A minibinder against the cell division protein ZapA

A tyrosine on a helix of ZapA, set among valine, isoleucine and histidine side chains, marked out the site studied here. The target was the Gemmatimonadota protein, possibly a single domain of it, and the binder was an 82-residue design with two helices joined by an acidic loop.

Target sequence: MSAKGKQSVRVKILGEEYQIRSEVSPDHTRAVAAHYDTLVRQLLATGSVLETHRAAILAALQVTSELLEARAAAEQLTSAMRALSEEVRPLLPPGKRGETPANPAS

Starting binder sequence: SDEKADKIEAILKKMDAAAEIMEKLLAAPPGPDDDDDDDDDDVIVFIFLALAAISLARIIKKLGKLQQPLMEELQKLLNQPD

The two are predicted to dock like this:
Amino acid sequence: MSAKGKQSVRVKILGEEYQIRSEVSPDHTRAVAAHYDTLVRQLLATGSVLETHRAAILAALQVTSELLEARAAAEQLTSAMRALSEEVRPLLPPGKRGETPANPAS
Amino acid sequence: SDEKADKIEAILKKMDAAAEIMEKLLAAPPGPDDDDDDDDDDVIVFIFLALAAISLARIIKKLGKLQQPLMEELQKLLNQPD
């Protein structure tokens, strides 16, 4: 964190209020809470689980799985981007090879 | 031409910056364990873990959406006749 402190945002999930401290904007935090609330309500509505606590746990497992997929995809894309950048850089004239080595002394 | 080379150099700088940001995000340790809370209410713990997971996934997906067009723009410039 570059922010001086975390922001605290009040959100509702299944009608219950929670106070969430986060380094990201309140709008992001509200969208995150709304995303989770929707998922839990969908699980209850489909009859997949009958109890709220079971729906909350199942929803948590589902979004954790989605996080792991997002991380894997991002890792692959970032590696591809690095590889492409390194293959292209030598093709530029020497004065236009603009990448500075990571954290160079200069 | 020099103009094409300058555009490619600018894209490479953006790609390097975007890659660095994503690499730092992916290298961050798993969320800190603030579970000194031995409360019997496991549901609250799962709620906060889920919110953190959604938040991080959304940030990762946003950054990925910025990376893909950079690579496409670079490839377009490389295929551009000059």

At the outset, the binder's second helix lay against that tyrosine, Y36, and continued along the target's long helix through V63 and L67 to V88. Its first helix covered the target from R71 to K96. Each step introduced mutations into the best design so far, termed the parent. All structures and binding effects were predicted rather than measured, and may be mistaken.

1. D2E/L74V/L78S came out far behind in the prediction. In the binder's second helix, L74 had reached target L84 and V88, whereas valine reached only V88. Serine at 78 stayed beside V88 but offered little nonpolar surface, and position 2 only grazed target K96 in either form. A thinner hydrophobic cover was the likely cost, although binder Q67 also lost its hydrogen bond to target T78.

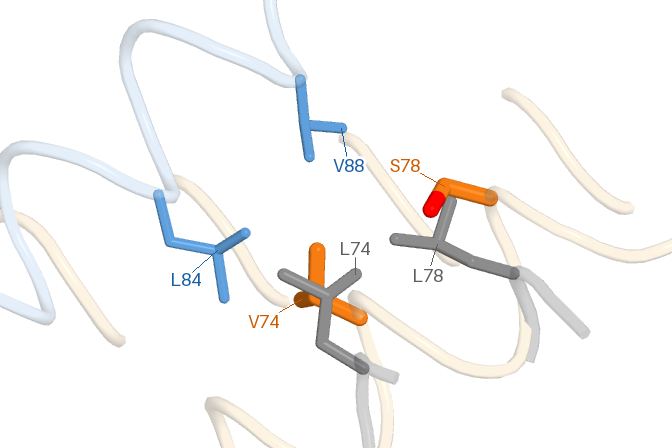
L74V and L78S beside target L84 and V88, with old side chains in gray, new ones in orange and target residues in blue. These views use one predicted model apiece and draw its polar contacts as dashes; only those that persist from model to model count as bonds in the text.

2. For E9Q/A50Y/I60L, the predicted effect was strongly negative. A50, in the second helix, had sat against target Y36 and A60. Tyrosine instead met V32, H35, Y36 and V63 and hydrogen-bonded to H35, while binder L51 lost target I13 and Y36. The rigid ring may have displaced its neighbour. Binder Q9 kept target K96, and binder L60 added R71 and A74, so the loss came despite new contacts.

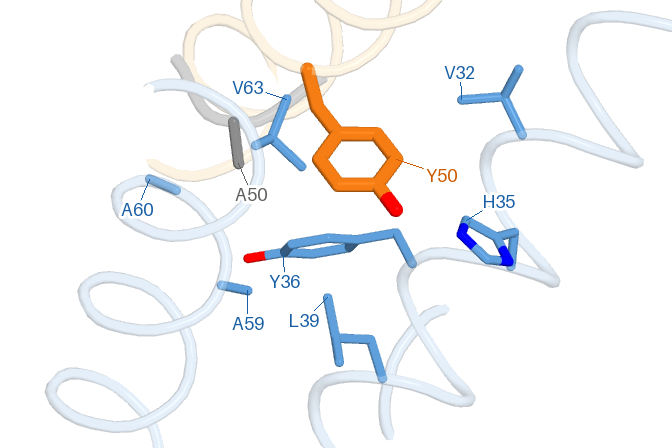
A50Y among target residues including V32, H35, Y36, A60 and V63.

3. With A19H/A57I, predicted binding was reduced. Histidine in the first helix extended beyond target R82 to T78 and M81, and isoleucine in the second spread from target L67 to E66 and A70. Meanwhile, binder L12, M15 and D16 each lost a contact, including the salt bridge from D16 to target R82. One or both larger side chains may have unsettled the helices.

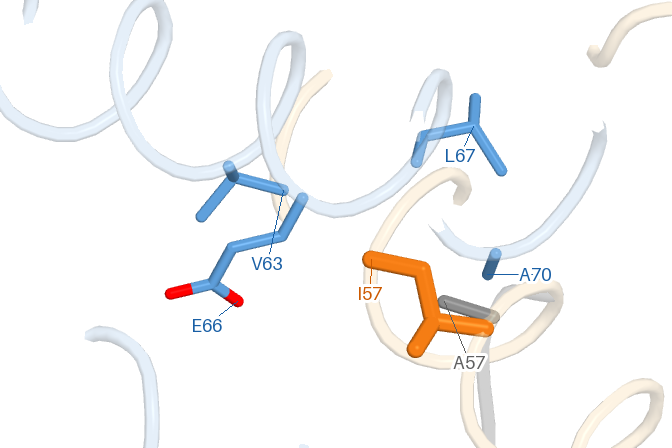
A57I beside target V63, E66, L67 and A70.

4. E9A/I54V greatly reduced predicted binding. Binder A9 still touched target K96, but the second helix changed markedly. I54 had nestled among target V32, H35, Y36 and V63; valine, just one carbon smaller, retained only V32. Binder L51 and A53 also lost contacts, suggesting that the full isoleucine helped seat this stretch.

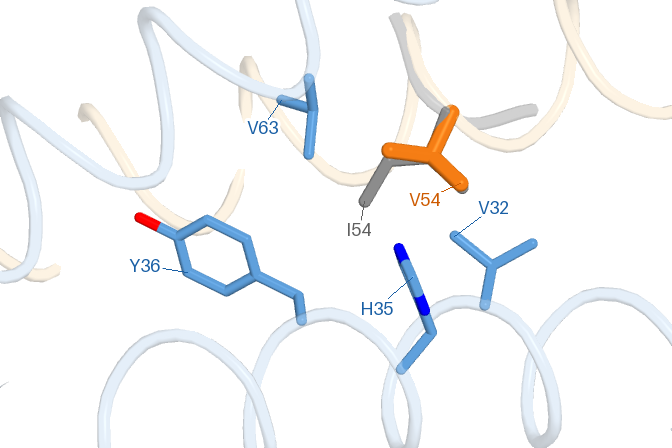
I54V with target V32, H35, Y36 and V63.

5. The predicted effect of E9M/A19Y/I47L was strongly negative. In the parent, these positions had touched target K96, R82 and Y36, respectively. The variant could not be placed reliably on the target, so contacts offered no explanation, and the starting design remained the parent.

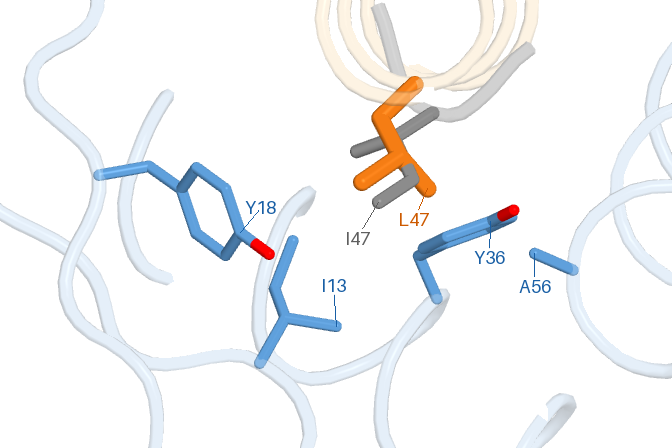
I47L with target I13, Y18, Y36 and A56.

6. P32M/V43L came out ahead in the prediction and became the parent. The loop proline had made no lasting contact, whereas methionine settled against target I20, S22, T29 and V32. Binder D33 and D35 formed backbone hydrogen bonds with R21 and Q19 on the target's strand, and D35 also bonded to S8. Position 43 touched target H53 as before. Methionine plausibly supplied a hydrophobic anchor and freed the backbone from proline's constraint, letting the loop pair with the strand.

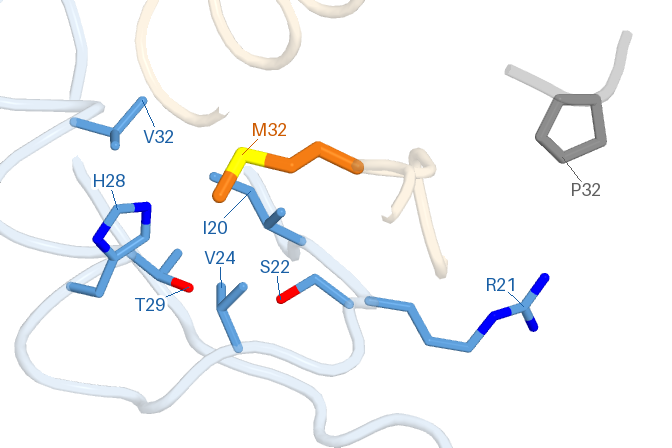
P32M near target I20, S22, T29 and V32, with the old binder laid onto the new pose.

7. Under L26A/L56M/K62Q, predicted binding fell sharply. L26, near the end of the first helix, had lain against target R71 and hydrogen-bonded to it through the backbone; alanine held neither interaction. Binder M56 preserved the contact with target L67, and Q62 gave up only a marginal one with H28. Loss of the leucine was the most evident cause, though it was not tested alone.

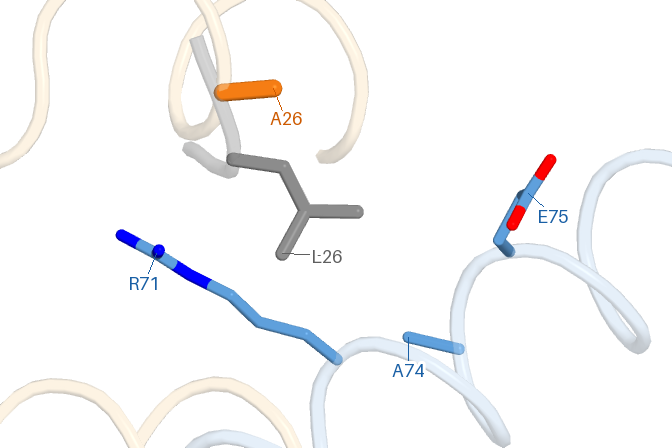
L26A opposite target R71, A74 and E75.

8. K13M/D36E/L43V left predicted binding essentially unchanged, and the parent was kept. Binder position 13 stayed clear of the target, and loop position 36 touched target Q19 with either acid. Restoring valine at 43 removed the contact with target H53 at no apparent cost, which pointed to P32M as the main source of the gain in step 6.

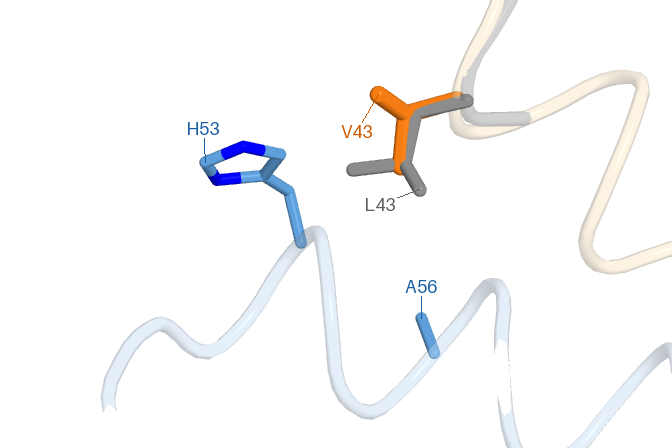
L43V near target H53 and A56.

9. I54V/L56F/I59V finished far behind the parent in the prediction. As in step 4, binder V54 kept target V32 but lost H35, Y36 and V63. Binder F56 added target R71, while V59 lost H28 and the loop's M32 came away from I20, S22 and T29. Two large losses sharing I54V strengthened the case for isoleucine, although other mutations accompanied it both times.

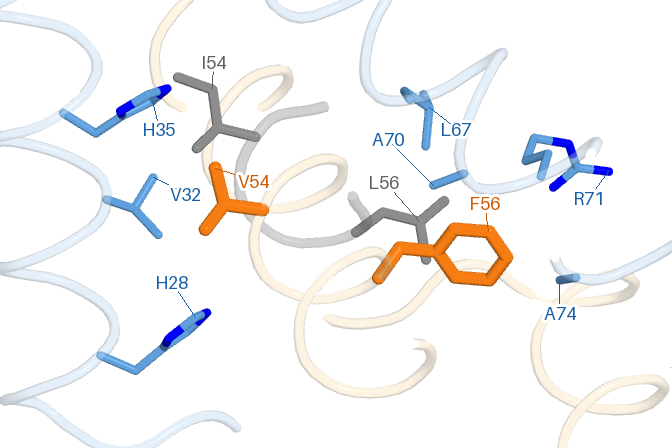
I54V and L56F with target residues including V32, H35, L67 and R71.

10. M15S/D16E made no appreciable difference to predicted binding and was not retained. In the first helix, serine kept target M81 but gave up L84 and S85. Glutamate preserved the salt bridge to target R89, lost the hydrogen bond to S85 and approached the similarly charged E86. New contacts from binder L12, M71 and L74 may have compensated.

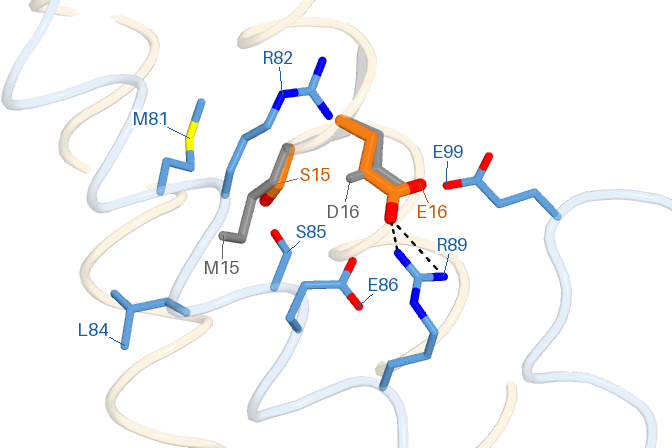
M15S and D16E facing target M81, L84, S85, E86 and R89.

11. For D34P/A53I, the predicted effect was neutral, so the parent stood. Loop position 34 only brushed the target's strand in either form. In the second helix, isoleucine met the same target residues as alanine, V63 and L67, suggesting room for a larger side chain but little reward for it.

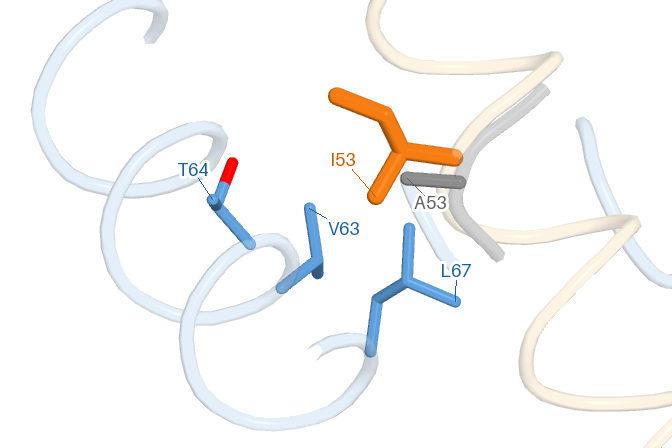
A53I against target V63, T64 and L67.

12. E9H/A50M/Q75I came out about level in the prediction and was set aside. Binder H9 hydrogen-bonded to the backbone of target K96 and touched G98, while position 75 remained peripheral. Binder M50 kept target Y36 and A60 and added V63. Unlike the tyrosine of step 2, this flexible side chain seemed to fit, although binder L43, F46 and A53 each lost a contact.

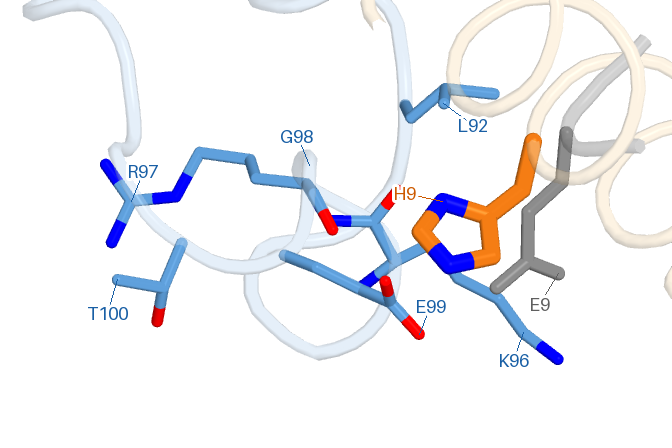
E9H near target L92, K96, R97 and G98.

13. Predicted binding was much reduced by D16I/S55M. Isoleucine in the first helix could not reproduce the aspartate's salt bridge to target R89 or its hydrogen bond to S85. In the second helix, S55 had bonded to target H28 and touched V32; methionine met V24 instead, and binder I59 also lost H28. Both mutations removed polar pairings, and either could have caused the decline.

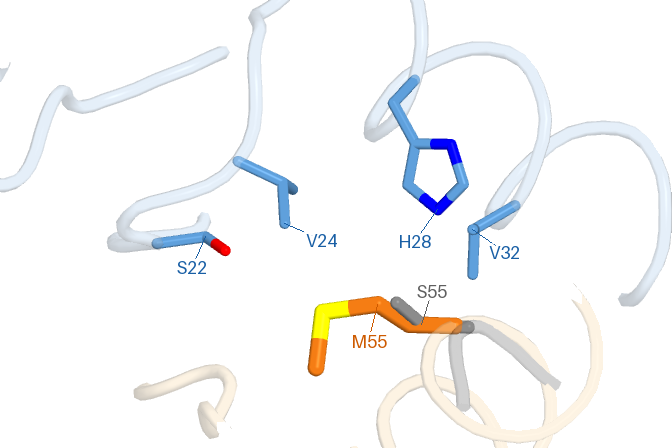
S55M among target S22, V24, H28 and V32.

14. With I44T/F46T/Q67M, predicted binding improved, and this variant became the parent. All three positions lay in the second helix. Glutamine at 67 had touched target L77 and M81; methionine added T78 and probably suited that largely nonpolar patch better. Binder T46 kept target I57 and added A56, while position 44 still only skimmed Y18. Binder L26 also regained target A74 and E75. The gain could not be assigned to any one mutation.

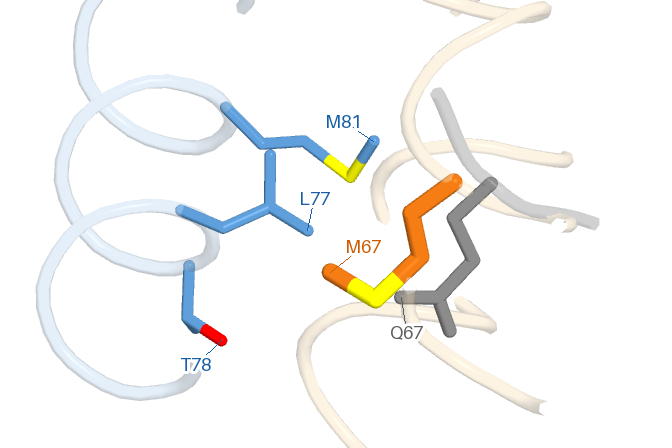
Q67M against target L77, T78 and M81.

15. A19L/D33E/D34P left predicted binding about the same and was not carried forward. In the loop, E33 kept the backbone bond to target R21 and the salt bridge to K6, but lost the salt bridge to R21; P34 remained marginal. Binder L19 reached target T78, M81 and R82, as histidine had in step 3, and L12, M15 and D16 again lost contacts. Bulk at 19 was therefore not enough to explain that earlier decline.

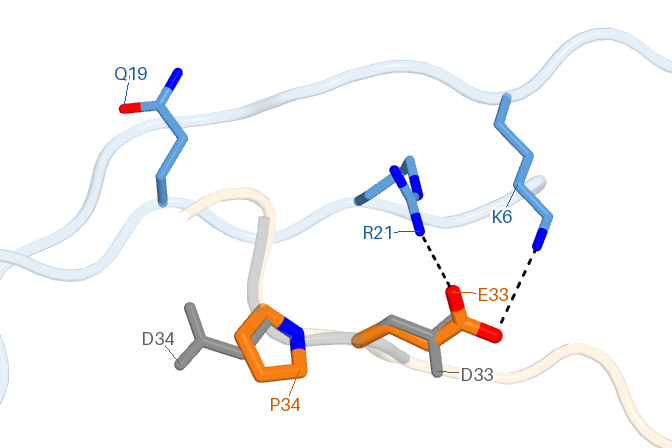
D33E and D34P beside target K6, Q19 and R21.

16. D34P/A53I, applied to the newer parent, again had a neutral predicted effect and was not kept. Binder I53 now reached target T64 as well as V63 and L67, while P34 stayed at the edge of the interface. As in step 11, extra side-chain bulk brought no evident benefit.

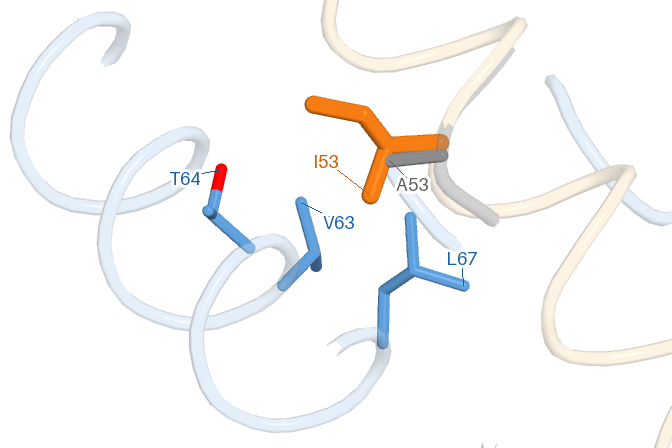
A53I with target V63, T64 and L67.

The best design was that of step 14, carrying P32M/V43L/I44T/F46T/Q67M. It came out far ahead of the starting design in the prediction, with a confidently modelled interface.

Final binder sequence: SDEKADKIEAILKKMDAAAEIMEKLLAAPPGMDDDDDDDDDDLTVTIFLALAAISLARIIKKLGKLMQPLMEELQKLLNQPD

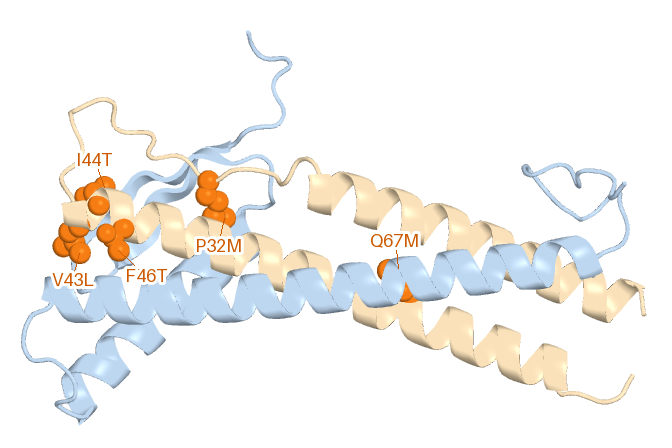
The final complex, with the target in pale blue, the binder in pale orange and side chains that differ from the start as orange spheres.

Taken together, the predictions favored close hydrophobic packing around target V32, Y36 and V63, with isoleucine at binder position 54 and alanine or flexible methionine at 50. They also favored a loop anchored by methionine at 32 and paired through its backbone with target Q19 and R21. Along the target's long helix, the preferred binder had leucine at 26 against R71, methionine at 67 against L77 and M81, and leucines at 74 and 78 against V88. Its polar contacts included an acid at 16 for target R89 and serine at 55 for target H28.

Because mutations always came in groups, these preferences remained inferences. The predictions argued against shortening binder residues 26, 54, 74 or 78, placing tyrosine at 50, or making 16 and 55 nonpolar. Binder positions 13, 34, 43 and 53 tolerated change, and added contacts alone were no guarantee of better predicted binding.